Target, fructose-2,6-bisphosphatase from an unclassified Pseudomonas (possibly a single domain): MLGVYHVCQALREVDPGRWRGQALSQLARTEPEALARWLSDPAFKGHGGKSVIESVARLAGWMNALEPGTYSAVTHPGVIRAALLHALGAEAQRFNRLDIAPLSCVRLSRRGHWKLLLAG

Starting design, a 67-residue minibinder: NPPGTTTLSLFAPLPPRDDDDGDPDDPYFDAPLSPRARRSRRRLIRRLQRRRARSKDPNYPIPVAPQ

Predicted structure:
Amino acid sequence: MLGVYHVCQALREVDPGRWRGQALSQLARTEPEALARWLSDPAFKGHGGKSVIESVARLAGWMNALEPGTYSAVTHPGVIRAALLHALGAEAQRFNRLDIAPLSCVRLSRRGHWKLLLAG
Amino acid sequence: NPPGTTTLSLFAPLPPRDDDDGDPDDPYFDAPLSPRARRSRRRLIRRLQRRRARSKDPNYPIPVAPQ
């Protein structure tokens, strides 16, 4: 029973580079131009980490490789945002239009195409 | 589940900060989880393991992001 889980590197948090551990308001004061570019350009890598585009591609690769079945995964809000963009076929610049609450659950299904399941 | 279907539930942990210095409208770029957040994450993982043990697919491990 216990121990039936594994550490999955594909689900690791989006790498924010030098922005690790900083709040958005802090960056608005110290790096306003770079933050503005991150907010507008999903290809931005000025923080030295991974772009939104790269993060969505990582999640797309992992999601599409899943064998049929039922999965429950524990991850991070940024990763869930990337997974949602892939599932909905949404443009990467929509990344910051998604807000994932702590302790929330996002449910997705695929038979042919991915779908978002809204069930309360 | 119908044949050929993949169902994926993605769970988010508590935020990394322990105290009340966090603003829910002021997002925080990746940080190590606080002790409270780590406890919450452990409880979530155990709850999902128990649910999985009751399923017809007990060999399917729960994917968990590294801390």
């Amino acid at each position: 029973m216990l121990g039936v889980y594994h550490v999955c590197q594909a689900l690791r948090e989006v790498d924010p580079g030098r922005w690790r551990g900083q709040a958005l308001s802090q960056l608005a004061r110290t790096e306003p131009e770079a933050l503005a570019r991150w907010l507008s350009d999903p290809a931005f890598k000025g923080h030295g980490g991974k772009s939104v585009i790269e993060s969505v591609a990582r999640l797309a690769g992992w999601m599409n490789a899943l064998e049929p079945g039922t999965y429950s995964a524990v991850t991070h809000p940024g990763v869930i945002r990337a997974a949602l963009l892939h599932a909905l076929g949404a443009e990467a610049q929509r990344f910051n239009r998604l807000d994932i609450a702590p302790l929330s659950c996002v449910r997705l299904s695929r038979r042919g195409h991915w779908k978002l399941l809204l069930a309360g | 589940n119908p044949p050929g279907t993949t169902t994926l539930s993605l769970f988010a942990p508590l935020p990394p900060r322990d105290d009340d210095d966090g603003d829910p409208d002021d997002p925080y770029f990746d940080a190590p989880l606080s002790p409270r957040a780590r406890r919450s994450r452990r409880r979530l993982i155990r709850r999902l393991q128990r649910r999985r043990a009751r399923s017809k697919d007990p060999n399917y491990p729960i994917p968990v992001a590294p801390q």

The binder's first strand, residues 5 to 12, ran between the target segments Gly69 to Thr75 and Leu103 to Arg110, hydrogen bonding to both backbones. Its second strand, residues 62 to 64, paired with the target around His6. A binder loop reached toward the target's Trp19 and Trp38, and a helix lay near the target's Tyr5 and Val74. All structures and outcomes here came from computation, with no assay behind them.

## Candidate 1: L10K, R52K

With L10K and R52K, predicted binding got much worse. Binder Leu10, in the first strand, had packed against target Ile80, whereas the helix residue Arg52 had only grazed the target. No reliable pose emerged. A charge in leucine's hydrophobic spot was the likelier cause, though neither edit was tested alone.

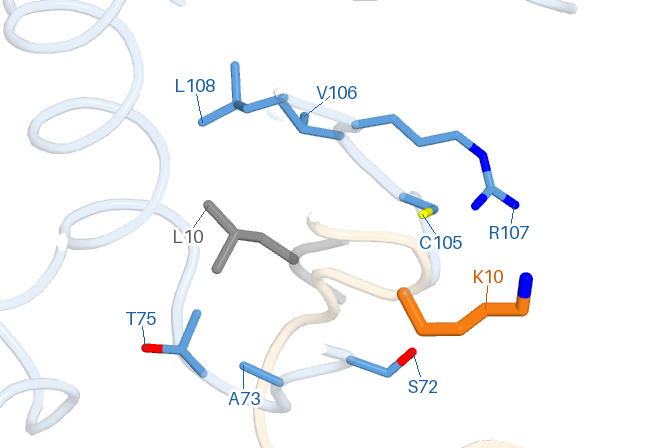
L10K laid onto the earlier pose near target Ala73, Thr75 and Val106, with the old side chain gray, the new one orange and target residues blue. Dashes in these pictures mark polar contacts in a single prediction; the text counts only contacts that most of the models share.

## Candidate 2: F29N, L48A, I62A

For the binder carrying F29N, L48A and I62A, predicted association was disfavored relative to the best design so far. The loop's Phe29 had nestled among target Pro16, Trp19, Leu27 and Trp38; the small, polar asparagine lay by target Pro77 and Gly78 in a shifted pose. The alanines gave up contacts with target Ser72 and Tyr5, so lost packing at any of these positions could have mattered.

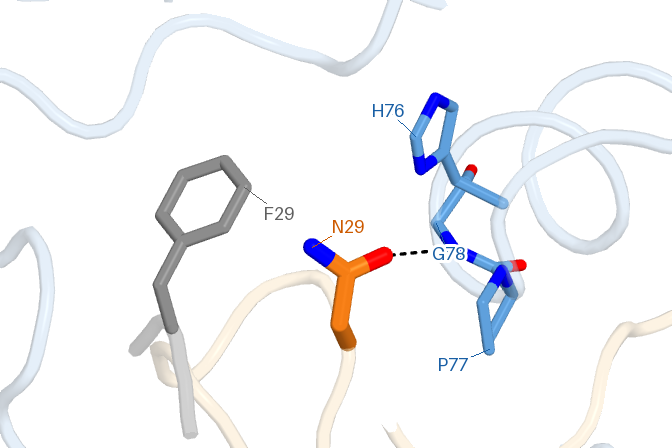
F29N with target His76, Pro77 and Gly78.

## Candidate 3: G4A, L44F

In the model, G4A and L44F left the binder far worse at binding. Ala4, just before the first strand, touched target Pro68, while the helix's Phe44 met target Leu103 instead of Val74. The ring may have been too bulky, or glycine's flexibility useful. Binder Asp26 also lost its hydrogen bonds to target Ser25, as it had with the previous, unrelated edits.

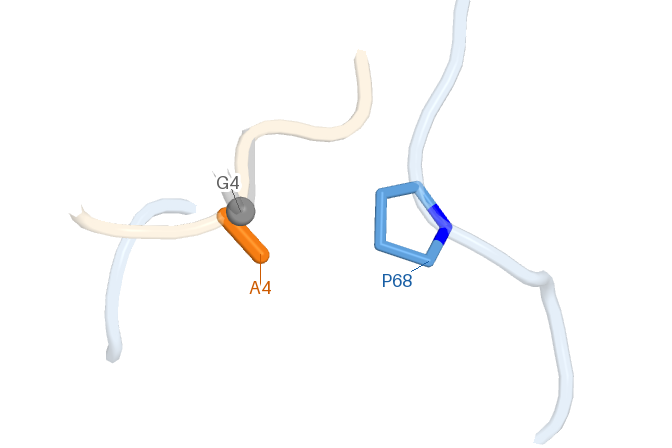
G4A beside target Pro68.

## Candidate 4: T7H, P13R, L14K

T7H, P13R and L14K appeared detrimental to predicted binding. Binder His7 kept the strand's backbone bonds, Arg13 gained contacts along target Val74 to His76, and Lys14 stayed against target Leu103. Yet the pose shifted. Placing charges beside these largely nonpolar residues may have cost more than the new contacts returned.

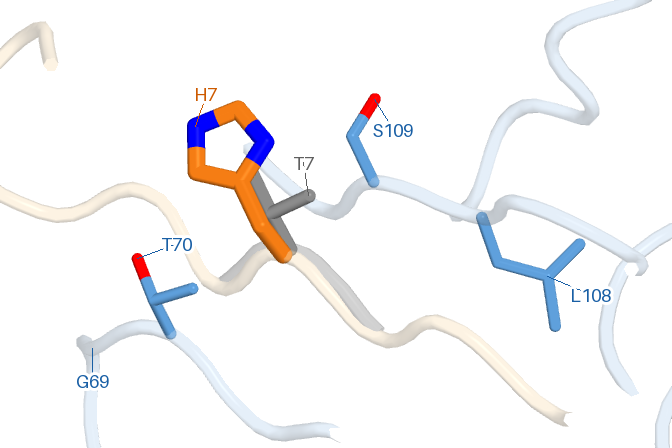
T7H with target Gly69, Thr70, Leu108 and Ser109.

## Candidate 5: T6S, Q49H

When it came to T6S and Q49H, modelled binding fell sharply. Binder Thr6 had packed against target Leu66, Tyr71 and Trp114. Serine, which lacks threonine's methyl group, lost that packing and hydrogen bonded to the backbone of target Glu67. The pose moved, and the helix's His49 found no lasting contact. The missing methyl was a plausible cause.

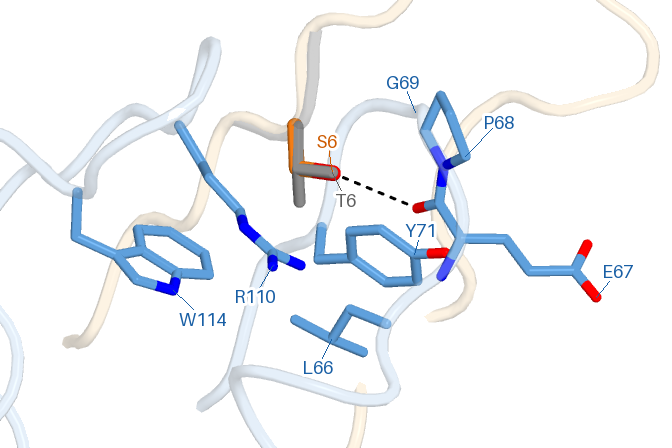
T6S among target Leu66, Glu67, Tyr71 and Trp114.

## Candidate 6: I62S, P63K, A65Y

With I62S, P63K and A65Y, predicted association was strongly disfavored. The binder's second strand slipped out of register: Ser62 lay by target Leu11 and Thr75, where Ala65 had been, while Lys63 and Tyr65 met target Tyr5. Position 63 thus left the pocket by target Cys8, Trp62 and Ala73, which probably suited a charged side chain poorly.

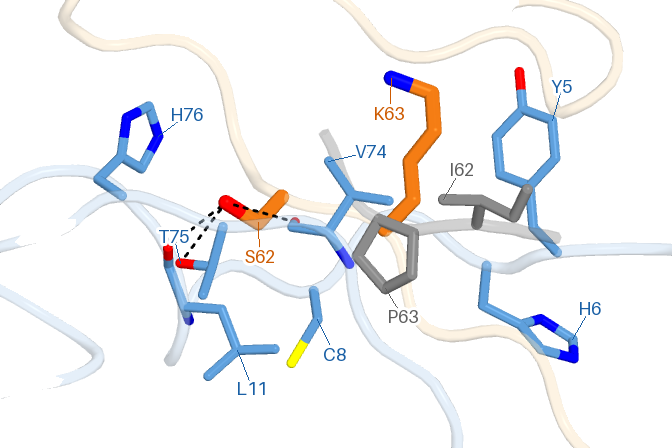
I62S and P63K with target Tyr5, Leu11, Val74 and Thr75.

## Candidate 7: D30N, P63F

In the model, D30N and P63F left the binder better at binding. Binder Phe63 kept proline's packing against target His6, Cys8, Trp62 and Ala73 and reached Tyr71. Unlike proline, it could also donate a backbone hydrogen bond, and it paired with target Ser72. In the loop, Asn30 gave up a salt bridge to target Arg20 but removed a negative charge beside target Glu13. Either edit could have helped, and both were carried forward.

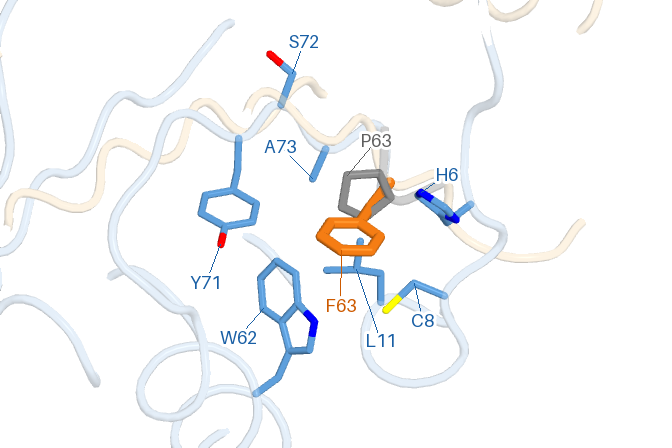
P63F among target His6, Cys8, Trp62, Tyr71 and Ala73.

## Candidate 8: L8V, R46K, Q49H

L8V, R46K and Q49H appeared to weaken predicted binding. Binder Val8 touched the same target residues as leucine, Trp62, Tyr71 and Trp114, but may have filled their aromatic pocket less fully. On the helix, Lys46 stayed against target Leu2, while His49 lost glutamine's hydrogen bond to the backbone of target Gly3.

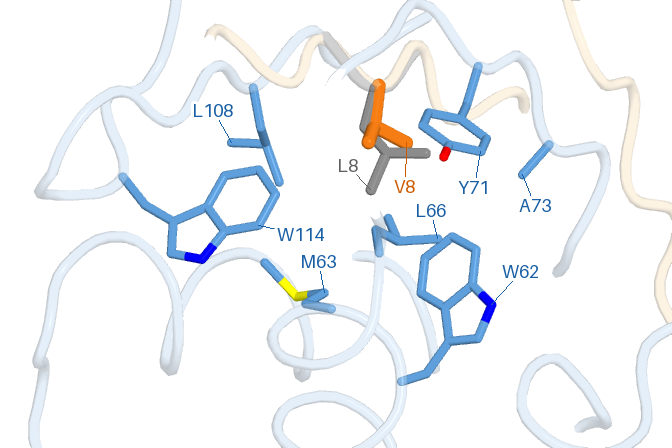
L8V among target Trp62, Tyr71 and Trp114.

## Candidate 9: D57M, Y60H

With D57M and Y60H, computed binding got much worse. In the loop before the second strand, binder Tyr60 had rested on target Thr70, which Asp57 only brushed. Neither replacement held a contact, and the pose shifted. Such modest local losses did not explain the size of the drop.

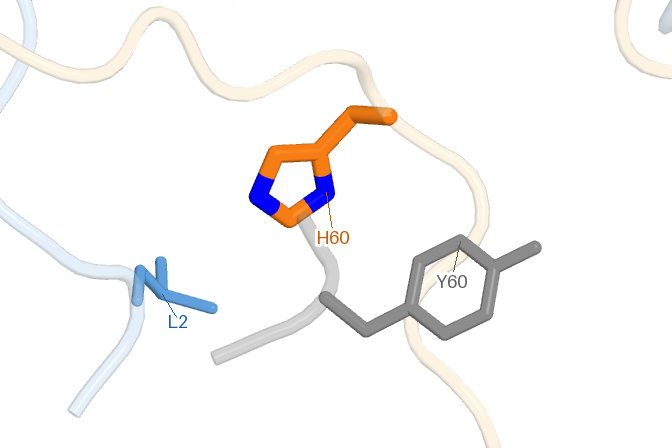
Y60H with target Leu2.

## Candidate 10: L8Y, I62H

For the binder carrying L8Y and I62H, predicted association was heavily disfavored. The model could not place it with confidence. Tyrosine may have overfilled the pocket that binder Leu8 occupied by target Trp62 and Trp114, while histidine replaced the aliphatic side chain that had rested on target Tyr5.

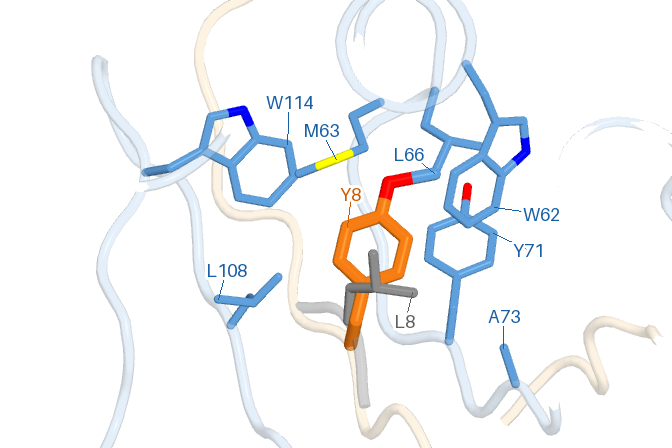
L8Y with target Trp62, Tyr71 and Trp114.

## Candidate 11: T5V, L14F, Y60R

In the model, T5V, L14F and Y60R left binding about the same. Binder Val5 kept its backbone bond to target Gly69 and touched target Arg111, while Phe14 traded target Leu103 for His76. Arg60 still rested on target Thr70, suggesting that this contact did not require an aromatic ring.

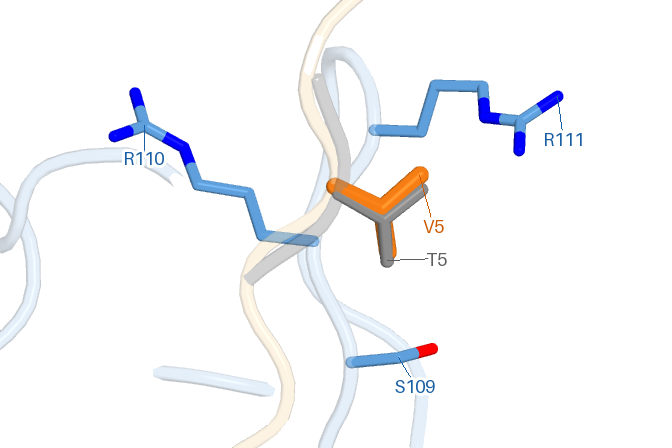
T5V beside target Ser109, Arg110 and Arg111.

## Candidate 12: A12Y, A31P, L44V

A12Y, A31P and L44V appeared beneficial to predicted binding. At the end of the first strand, binder Tyr12 kept alanine's backbone bonds and laid its ring against the nonpolar target residues Pro77, Ile100, Ala101 and Pro102. The loop's Pro31 made no lasting contact, and the helix's Val44 drew back from target Val74. The ring was the most visible gain, but its effect was not isolated. All three edits were carried forward.

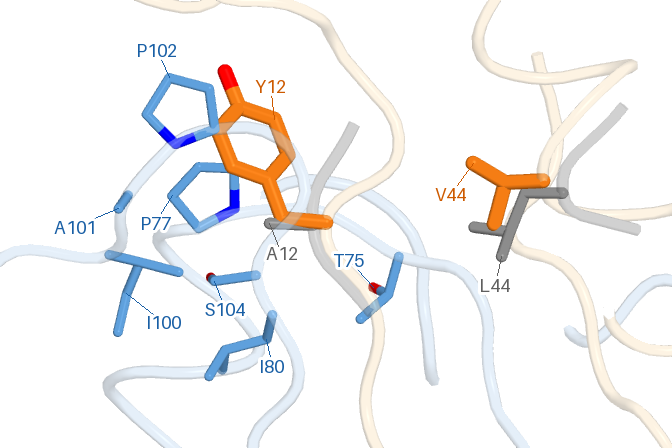
A12Y and L44V with target Pro77, Ile100, Ala101 and Pro102.

## Candidate 13: T7N, R52S

When it came to T7N and R52S, predicted binding stayed about where it was. Binder Asn7 preserved the backbone bonds to target Gly69 and Tyr71, which need no particular side chain. Ser52 lost arginine's hydrogen bonds to the backbone of target Leu2 and Val4, suggesting that they were dispensable.

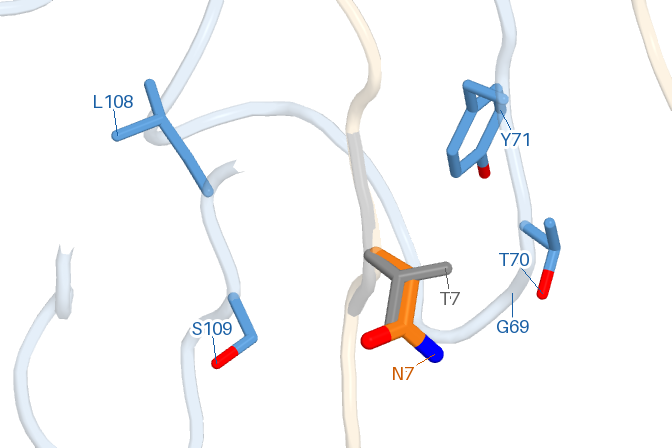
T7N with target Gly69, Thr70 and Tyr71.

## Candidate 14: S9D, I62N

With S9D and I62N, modelled association was strongly disfavored. Binder Asp9 kept its strand pairing and formed a salt bridge with target Arg107. However, Asn62 lost the backbone bond to target His6, the pose shifted, and binder Phe29 left target Pro16. The new charge pair evidently did not make up for the disruption.

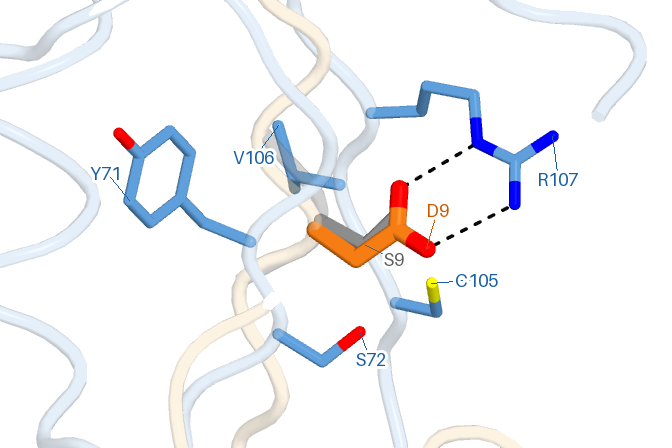
S9D with target Ser72, Cys105 and Arg107.

## Candidate 15: P24Y, V64S

In the model, P24Y and V64S left the binder worse at binding. In the loop, Tyr24 lost proline's backbone bonds to target Ser25. In the second strand, Ser64 stayed paired and touched target Tyr5 but no longer reached target Val74, probably because it was smaller and more polar than valine.

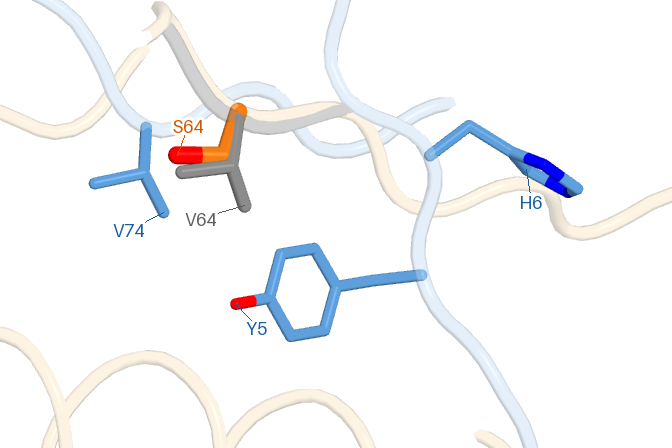
V64S with target Tyr5, His6 and Val74.

## Candidate 16: P3F, P13V, Y28L

P3F, P13V and Y28L appeared harmful to predicted binding. Binder positions 3 and 13 kept their contacts, although losing the prolines may have loosened the chain. Tyr28 had packed on target Leu24 and bonded to the backbone of target Gln22; leucine moved to target Val14 and Trp38, suggesting a rearranged loop.

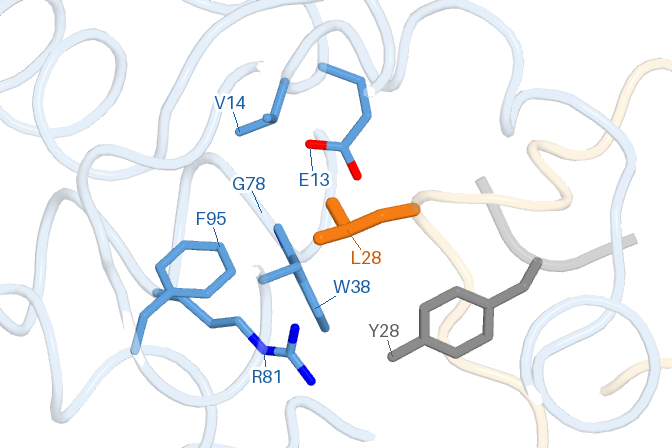
Y28L with target Glu13, Val14 and Trp38.

## Candidate 17: P24E, P27V

With P24E and P27V, computed binding was essentially unchanged. Binder Glu24 lost the bonds to target Ser25, while Val27 gained packing and a backbone bond at target Leu24. These loop changes may have offset each other, or the Ser25 contact may have mattered little.

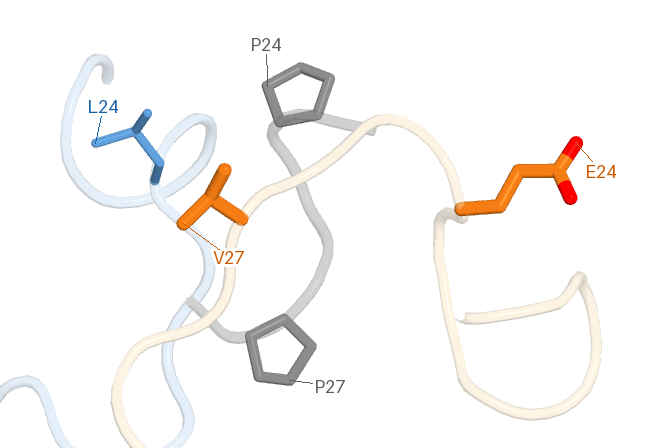
P27V and P24E with target Leu24.

## Candidate 18: Y12D, P61R

For the binder carrying Y12D and P61R, predicted association was on par with the best design so far. Binder Asp12 kept its backbone bonds and touched target Pro77 but lost the packing on target Ile100 to Pro102. Arg61, just before the second strand, added a backbone bond to target Thr70. Either that compensated, or the tyrosine ring contributed less than its contacts suggested.

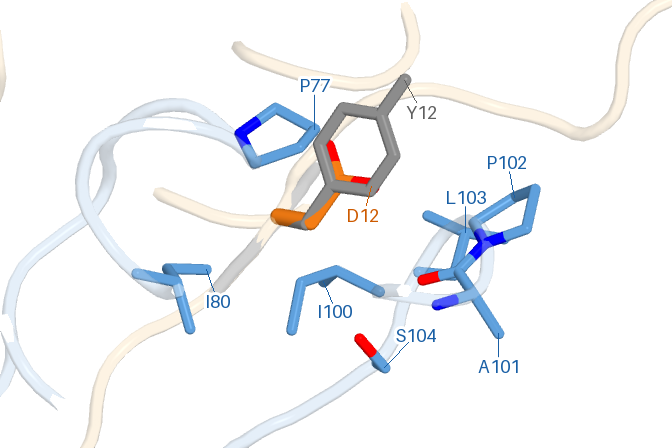
Y12D with target Pro77, Ile100, Ala101 and Pro102.

## Candidate 19: Y28R, V44L, P61R

In the model, Y28R, V44L and P61R left the binder no better or worse at binding. Binder Arg28 lay along target Gly21 to Ala23, keeping the loop in that neighborhood. Leu44 regained target Val74, and Arg61 again bonded to target Thr70. Since this bond twice came without a net gain, it may have been worth little.

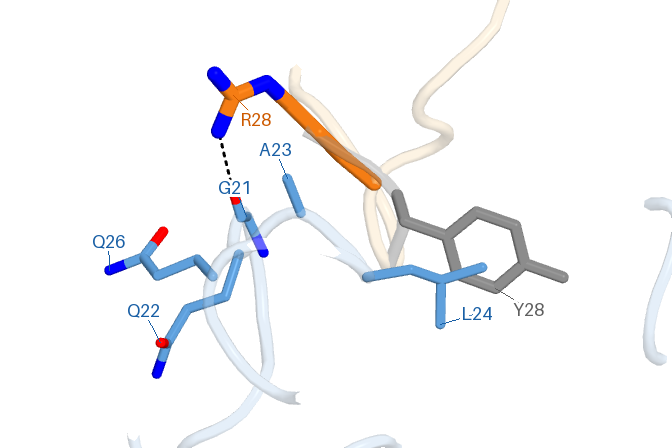
Y28R with target Gly21, Gln22, Ala23 and Leu24.

## The resulting design

Candidate 12 was the best overall, combining A12Y, D30N, A31P, L44V and P63F. Its interface was modelled with confidence, and it was predicted to bind far better than the starting design.

Final sequence: NPPGTTTLSLFYPLPPRDDDDGDPDDPYFNPPLSPRARRSRRRVIRRLQRRRARSKDPNYPIFVAPQ

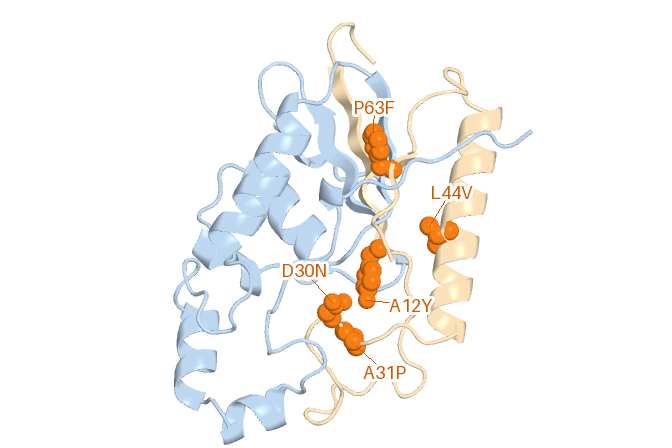
The final complex, with the target pale blue, the binder pale orange and the side chains that differ from the start as orange spheres.

## What this target wants

Because edits came in groups, these preferences are inferences. The predictions favored two binder strands paired in register with the target backbone and anchored by well-fitted side chains. In the first, these were threonine at 6 and leucine at 8 against the target's aromatic cluster around Tyr71 and Trp114, with leucine at 10 against target Ile80. In the second, they were isoleucine at 62 and valine at 64 on target Tyr5, with phenylalanine at 63 beside target Trp62.

Elsewhere on the binder, the predictions favored phenylalanine at 29 by target Trp19 and Trp38 and a neutral residue at 30 near target Glu13. Tyrosine fitted at 12 without being essential, and positions 5, 7, 52 and 61 tolerated some change. The predictions argued against charges at 10 or 63, resizing Leu8, shrinking Thr6 or Val64, a bulky ring at 44, and replacing Ile62, whose every substitution came in a candidate expected to bind worse.